The binder covered a mostly helical surface on a transcriptional antiterminator from Caldibacillus debilis, where leucine, isoleucine, methionine and phenylalanine side chains lay among histidines and charged residues. The starting design was a 63-residue minibinder that set two helices against this surface.

Target: MIMRFQELTTRLELLQEQGLINEKVCRVTESVFEELARLVKKDSIEQAEMVFTHLPLALMRIVNGENIDRPDPFILEEMKRSEHFPVAETLVHFIEKLWEKSLPQGEKDFLYIHFINLLNINQGGDELEDCHRGTSGEEGDRRKN

Starting binder: NRRKEFAEALEELIKRFDSRFEELLEELRRNPGSEEIKREIKELADEYYEEFGEIFREMARAR

Folding the sequences together gives this model.
Amino acid sequence: MIMRFQELTTRLELLQEQGLINEKVCRVTESVFEELARLVKKDSIEQAEMVFTHLPLALMRIVNGENIDRPDPFILEEMKRSEHFPVAETLVHFIEKLWEKSLPQGEKDFLYIHFINLLNINQGGDELEDCHRGTSGEEGDRRKN
Amino acid sequence: NRRKEFAEALEELIKRFDSRFEELLEELRRNPGSEEIKREIKELADEYYEEFGEIFREMARAR
């Protein structure tokens, strides 16, 4: 499953038209997609549907004054060990800057986990790169010079 | 290996919930303003949280 920016905006427009999210939430969510795409150097993001379903709904929970519990402690421990955790923190900070407020800890924890997962898939594709290293075929003679 | 099994479980979870979410969005488009469908969307998000957390808990316990 892969998502491009236009597919995101189509989903957000429906959710906004139906009153599930507001305009500011749409804009923050779109900005996060663009920042993620920039960080992973792709114009489409694999398995992005989770993040872009949960982020706008999470922001609306905050607008509505609702909170969620923190994730299971085992999850929090694994999260902090990830090599992607510093980048995930940067993304949440980016959201807080656009939102102009700190997010509740439960929402931040889930966002960290989602961003770590996305970064693993879109940057940590070591298995795919290894598999694709066949020397056959396309090599041709690239005589540039 | 366990990382491959974990990745497959996560991918299947994502596809299943995204498919379900898409169906609810389509129903909402055909029935604008339905409070029932809007609740189902929010509950689907909560169910996802629980299953997502369970997969990660299993990984964290990996022997």

All structures and binding changes described here were predicted by a computational model, not observed in an experiment. Each mutant was built on the working design, the best one up to that point, and compared with it.

## G33S and Y48W

I'd call G33S with Y48W a predicted loser for binding. The binder's loop residue Gly33 had made a backbone hydrogen bond to the target's Gln18, and its Tyr48, on the second helix, had rested against the target's Met50 and His114. The mutant could not be placed reliably. Serine may have strained the loop or tryptophan crowded its site, and the starting design stayed.

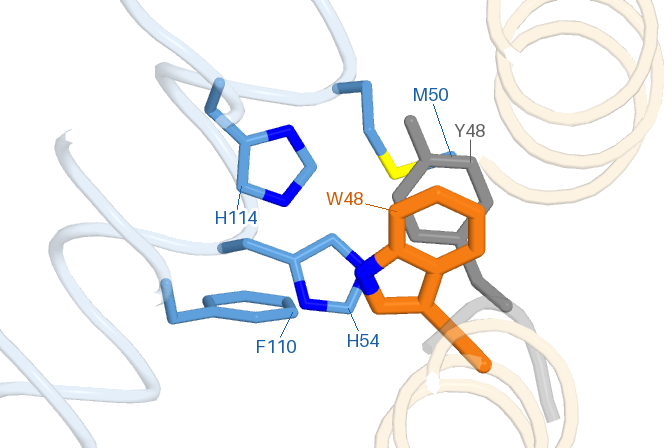
Y48W beside the target's Met50, His54, Phe110 and His114, with the old side chain gray, the new one orange and target residues blue. Throughout, dashed lines are the polar contacts of just the one model drawn; the discussion ignores those that don't recur across predictions.

## G53N

With G53N, the binder appeared in the model to bind much more tightly, and this became the working design. Gly53, on the second helix, had no consistent partner, and asparagine only grazed the target's Pro71. Elsewhere, the binder's Leu10 reached the target's Asn117, while its Tyr49 left the target's His54. These contacts hardly explained so large a gain, though replacing flexible glycine may have steadied the helix.

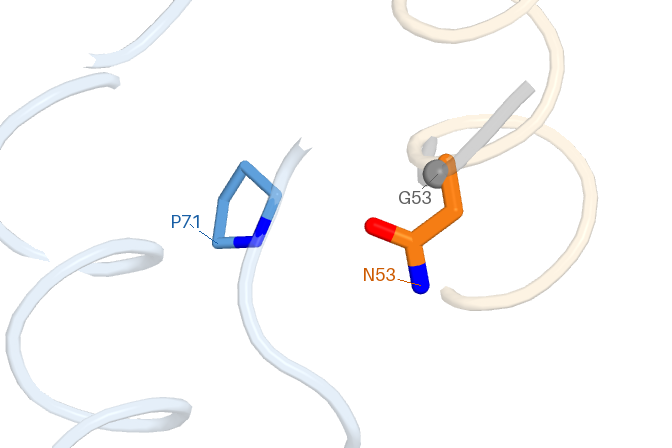
G53N near the target's Pro71, with the old binder laid onto the new pose.

## F21H

Introducing F21H brought a steep decline in predicted binding. Phe21, on the binder's first helix, had covered the target's Thr53, His54 and Leu57. Histidine kept only Thr53, adding a hydrogen bond to it. That bond apparently could not repay the loss of a larger, greasier ring, so phenylalanine stayed.

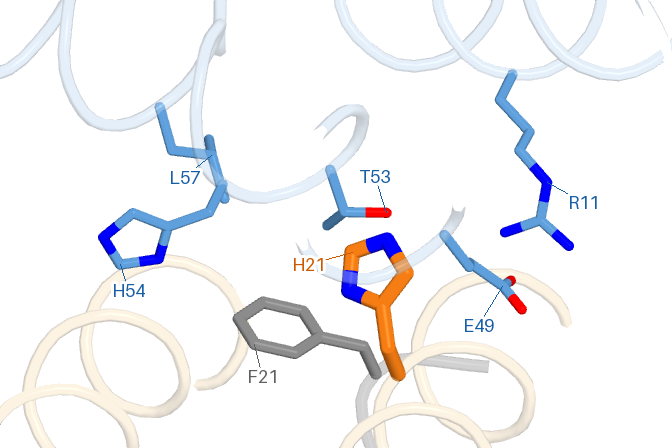
F21H with the target's Arg11, Glu49, Thr53, His54 and Leu57.

## Y48F and M59W

By the model's reckoning, the Y48F and M59W mutant was a far weaker binder, and it was dropped. The binder's Tyr48 had nestled among the target's Met50, His54, Phe110 and His114, hydrogen bonding to the last, while its Met59 had no regular contact. No trustworthy complex emerged. Phenylalanine lacks the hydroxyl for such a bond, but this pair alone could not assign blame.

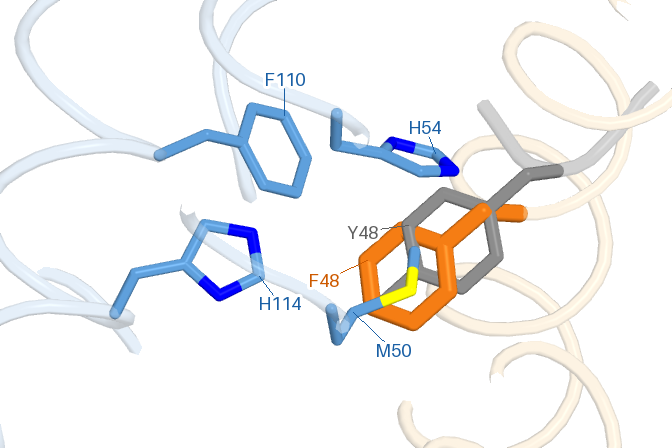
Y48F among the target's Met50, His54, Phe110 and His114.

## D18N and K38R

The D18N and K38R mutant's predicted binding fell far short of the working design's. On the binder's first helix, asparagine relieved Asp18's like-charge pairing with the target's Glu49, but lost the packing and backbone hydrogen bond with the target's Met50. On the second, arginine kept Lys38's bond to the target's Gln18 backbone and its contact with Leu20, but no longer packed against Gln18. Either loss could have mattered, and neither mutation was kept.

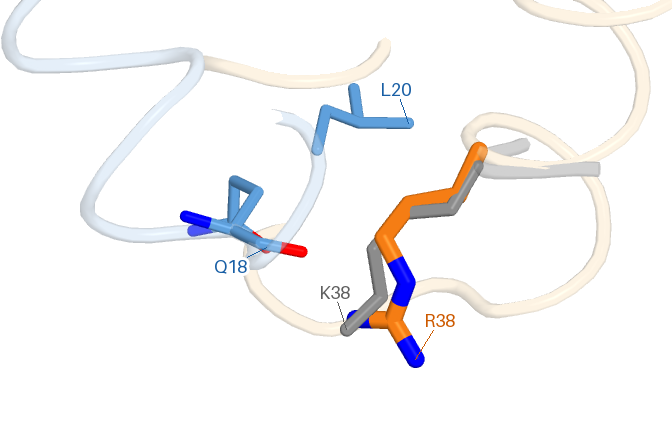
K38R beside the target's Gln18 and Leu20.

## K38M

In the K38M mutant, the modelled interaction was severely weakened, so lysine stayed. The binder's Lys38 had laid its carbon chain along the target's Gln18 and Leu20 and hydrogen bonded to the Gln18 backbone. With methionine, the binder's position became uncertain. Methionine has a similar reach but no amino group, suggesting that the polar tip helped anchor this end of the interface.

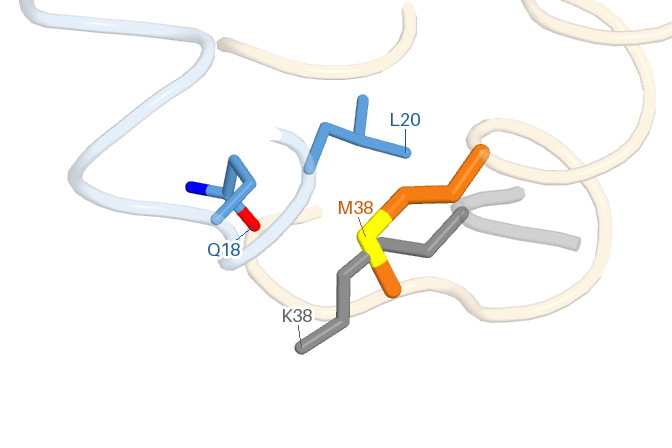
K38M beside the target's Gln18 and Leu20.

## F56V

I'd call F56V a predicted winner, and it was carried forward. Phe56, on the binder's second helix, had touched the target's Ile75, whereas valine touched both Ile75 and Asp72. The binder's Phe6 and Met59 also gained the target's Ile113 and Phe74, respectively, although its Phe21 and Tyr48 each lost some packing. The smaller side chain may have let this end settle more snugly.

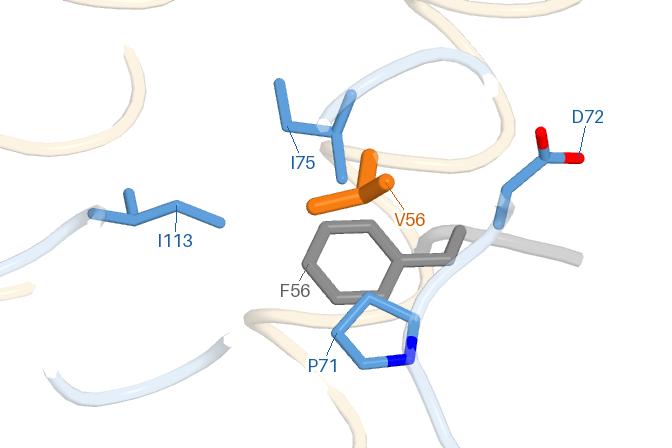
F56V with the target's Pro71, Asp72, Ile75 and Ile113.

## E8R

With E8R, the binder was predicted to hold on about as tightly, and the working design stood. Neither glutamate nor arginine at this first-helix position made lasting contact with the target, which probably explained why reversing the charge mattered so little.

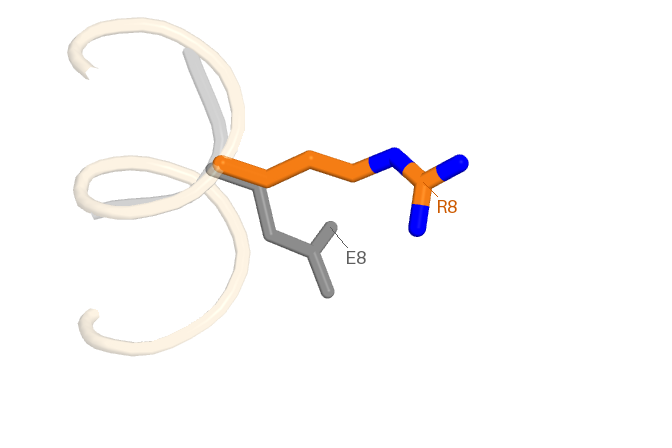
E8R, with no target residue close enough to be drawn.

## F6A

Introducing F6A produced a sharp drop in computed binding, and it was discarded. The binder's Phe6 had bridged the target's Ile75 and Ile113, and alanine reached neither. The binder's Val56, Met59 and Ala60 also lost contacts around the target's Asp72 and Phe74. The ring seemed to both cover a hydrophobic patch and help seat the other helix.

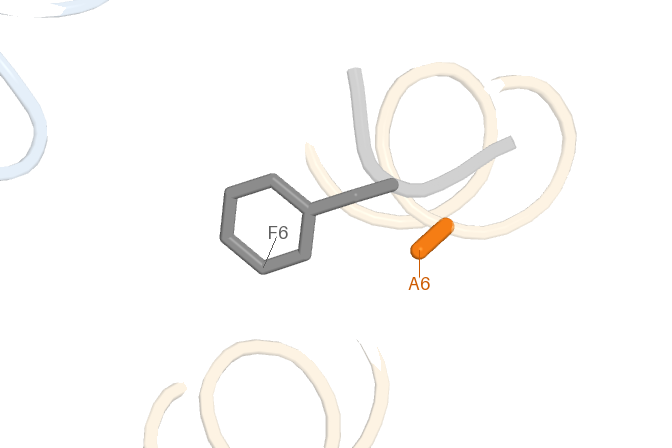
F6A, with the old binder laid onto the new pose and no target residue close enough to be drawn.

## N1S and A45D

By the model's reckoning, N1S with A45D made a stronger binder, and both were adopted. The binder's first residue stayed clear of the target in either form. Its Ala45, on the second helix, had only brushed the target's His54 and Leu57. Aspartate packed against both, hydrogen bonded to His54 and formed a salt bridge with the target's Arg61. This polar match was the likelier source of the gain, though it was not tested alone.

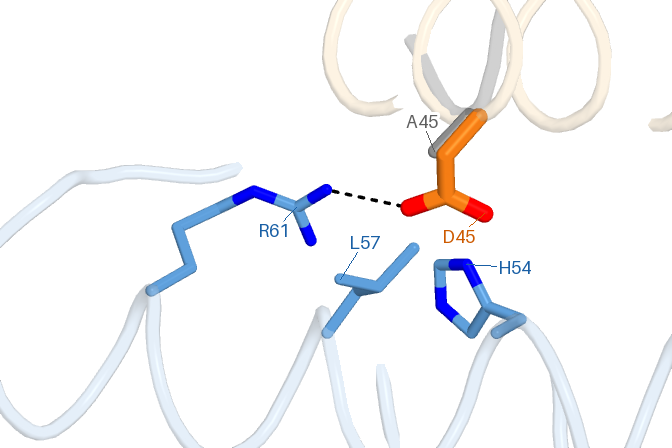
A45D with the target's His54, Leu57 and Arg61.

## L25I and R63Q

The L25I and R63Q mutant's predicted binding paralleled the working design's, so neither was kept. On the binder's first helix, isoleucine retained Leu25's contact with the target's Arg11 but lost Leu14. At the binder's tail, glutamine still touched the target's Phe74, shedding both Arg63's salt bridge to the target's Glu78 and its like-charge approach to Arg81. Gains and losses may have cancelled.

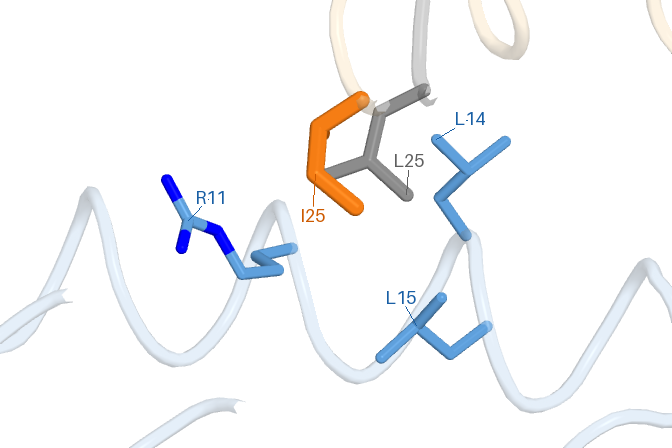
L25I near the target's Arg11, Leu14 and Leu15.

## K15R and Y49L

In the K15R and Y49L mutant, the modelled interaction was strengthened, and both joined the working design. The binder's Arg15 touched the target's Met1, as lysine had. Its Leu49 kept tyrosine's packing against the target's Ile68 and Phe110, while giving up a hydrogen bond to the Asp69 backbone. The binder's Phe21 also traded the target's Met50 for Arg11 and Leu15. A compact hydrophobe evidently sufficed at position 49, but the credit could not be divided.

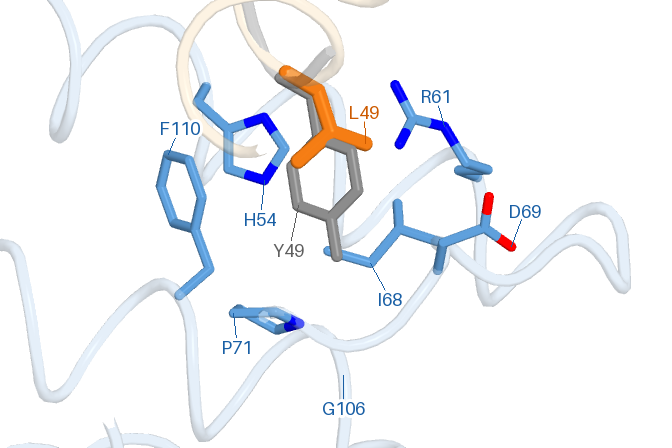
Y49L near the target's Ile68, Asp69 and Phe110.

## E11S and Y48F

I'd call E11S with Y48F a heavy loser for predicted binding, and it was set aside. The binder's Glu11 had leaned on the target's Gln47, which serine scarcely reached. At binder position 48, phenylalanine touched the target's Met50 and His114 but lost tyrosine's hydrogen bond to His114 and its packing on Phe110. This second poor result with Y48F cast suspicion on the missing hydroxyl.

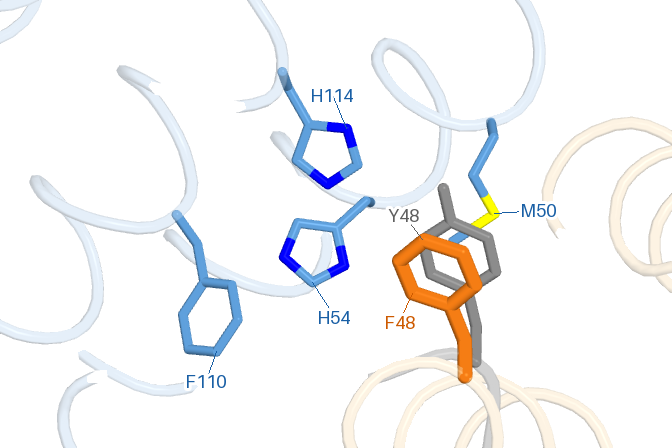
Y48F with the target's Met50, His54, Phe110 and His114.

## E8R revisited

With E8R on the updated working design, the binder again appeared in the model to bind about as tightly. Neither side chain engaged the target, so charge here still seemed unimportant, and glutamate stayed.

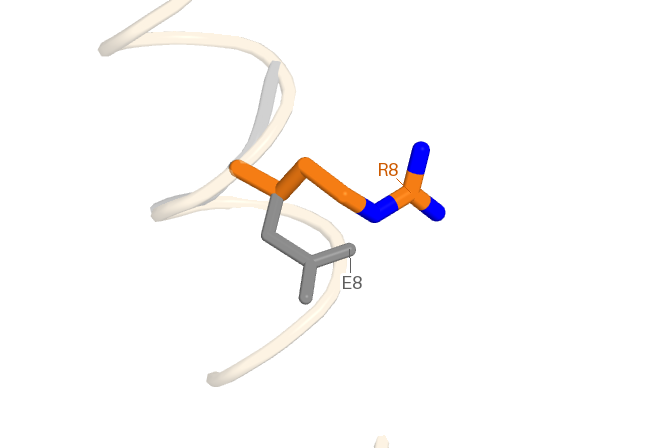
E8R, with no target residue near enough to be drawn.

## D45Y

Introducing D45Y caused a large decline in predicted binding. The binder's new tyrosine lay against the target's His54 and Arg61, but aspartate's hydrogen bond, salt bridge and contact with the target's Leu57 were gone. A bulky neutral ring was apparently a poor substitute for a small acid here, and Asp45 remained.

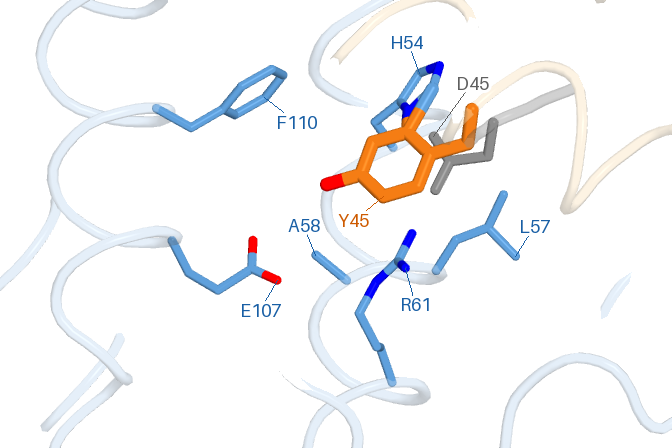
D45Y among the target's His54, Leu57, Arg61 and Phe110.

## Y48F and R63Q

By the model's reckoning, Y48F with R63Q bound far more weakly, and the pair was rejected. The binder's Gln63 touched the target's Phe74 just as arginine had, while its Phe48 again lacked the bond to the target's His114 and the contact with Phe110. Since R63Q had earlier been part of a neutral pair, Y48F was the likelier cause.

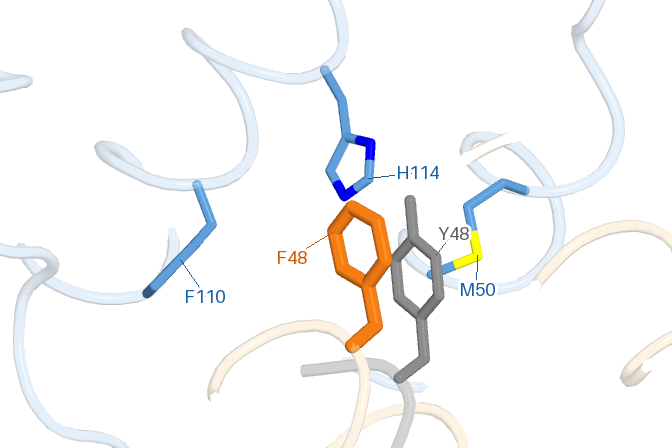
Y48F beside the target's Met50, Phe110 and His114.

## K4E and E11S

The K4E and E11S mutant's computed binding roughly matched the working design's, which stayed in place. Binder position 4 had no steady partner either way, and Ser11 traded glutamate's packing on the target's Gln47 for glancing contact with Gln47 and Met1. This tolerance suggested that Y48F had driven the earlier decline alongside E11S.

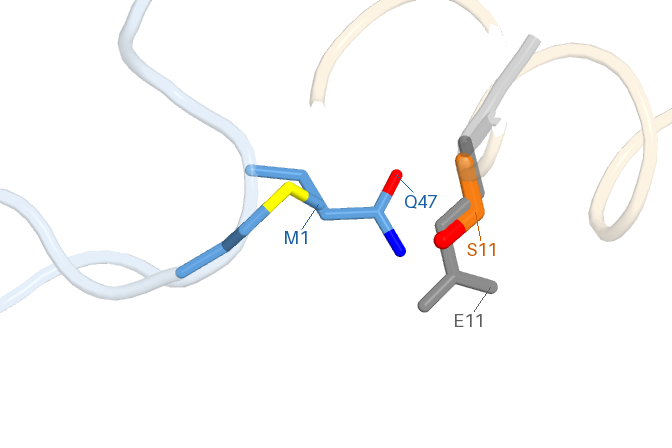
E11S near the target's Met1 and Gln47.

## D46K and Y48F

In the D46K and Y48F mutant, the predicted interaction was greatly weakened, and neither was kept. The binder's Asp46 had formed a salt bridge with the target's Arg61, whereas lysine merely skimmed the target's Glu66. The binder's Phe48 once more lacked the hydrogen bond to the target's His114. Because every Y48F mutant had fared badly, the charge reversal's own cost remained unclear.

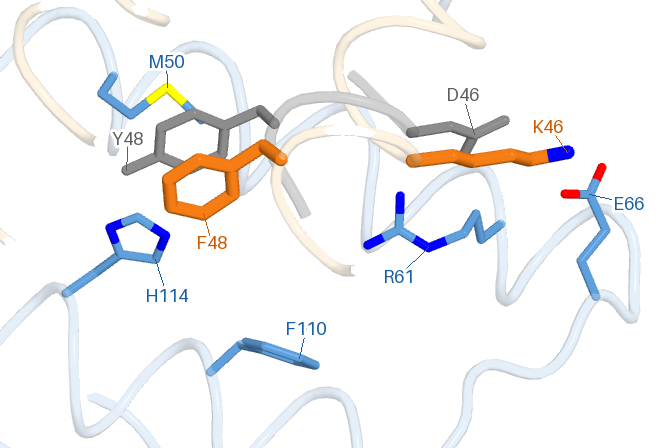
Y48F and D46K with the target's Met50, Arg61, Glu66, Phe110 and His114.

## M59W

I'd call M59W neutral for predicted binding, so methionine stayed. Near the end of the binder's second helix, Met59 had lain on the target's Phe74 and Ile75, while tryptophan touched Glu78 instead. This spot seemed to accommodate bulk, again pointing to Y48F in their earlier pairing.

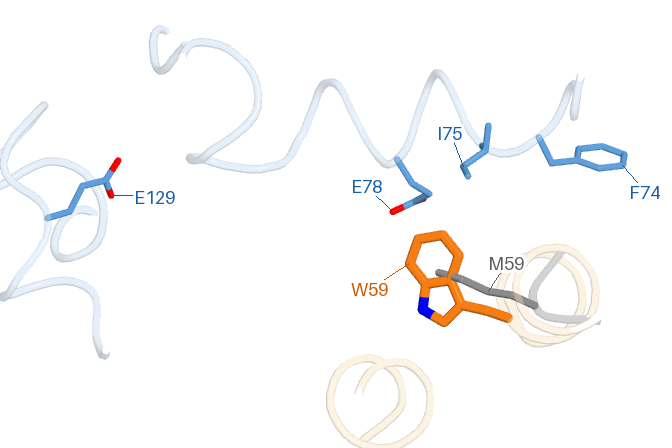
M59W near the target's Phe74, Ile75 and Glu78.

## What the target wants

The best design carried N1S, K15R, A45D, Y49L, G53N and F56V. It was predicted to bind far better than the starting design, with a confidently modelled interface.

Final binder: SRRKEFAEALEELIRRFDSRFEELLEELRRNPGSEEIKREIKELDDEYLEEFNEIVREMARAR

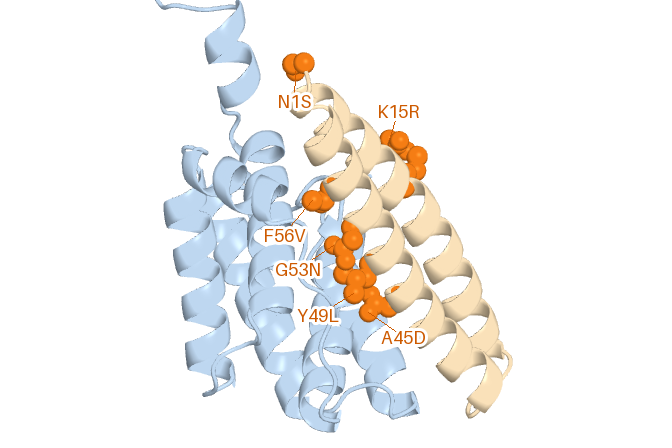
The whole final complex, with the target pale blue, the binder pale orange and side chains that differ from the start as orange spheres.

The predictions favored large hydrophobic rings on the binder's first helix: Phe6 against the target's Ile113, and Phe21 against its Arg11, Leu15 and Thr53. On the second helix, they favored well-placed polar groups: Lys38 for the target's Gln18 backbone, Asp45 for its His54 and Arg61, and Tyr48 for its His114. Further along, compact hydrophobes suited the surface, with the binder's Leu49 on the target's Ile68 and Phe110 and its Val56 on Ile75. Asparagine was strongly preferred to glycine at binder position 53, despite little direct contact.

Binder positions 4, 8, 11, 25, 59 and 63 tolerated the changes tried, some only tested in pairs. The predictions argued against shrinking Phe6, making Phe21 polar, removing Lys38's polar tip or replacing Asp45 with a bulky ring. They also consistently disfavored losing Tyr48's hydroxyl, although that mutation was never tested alone.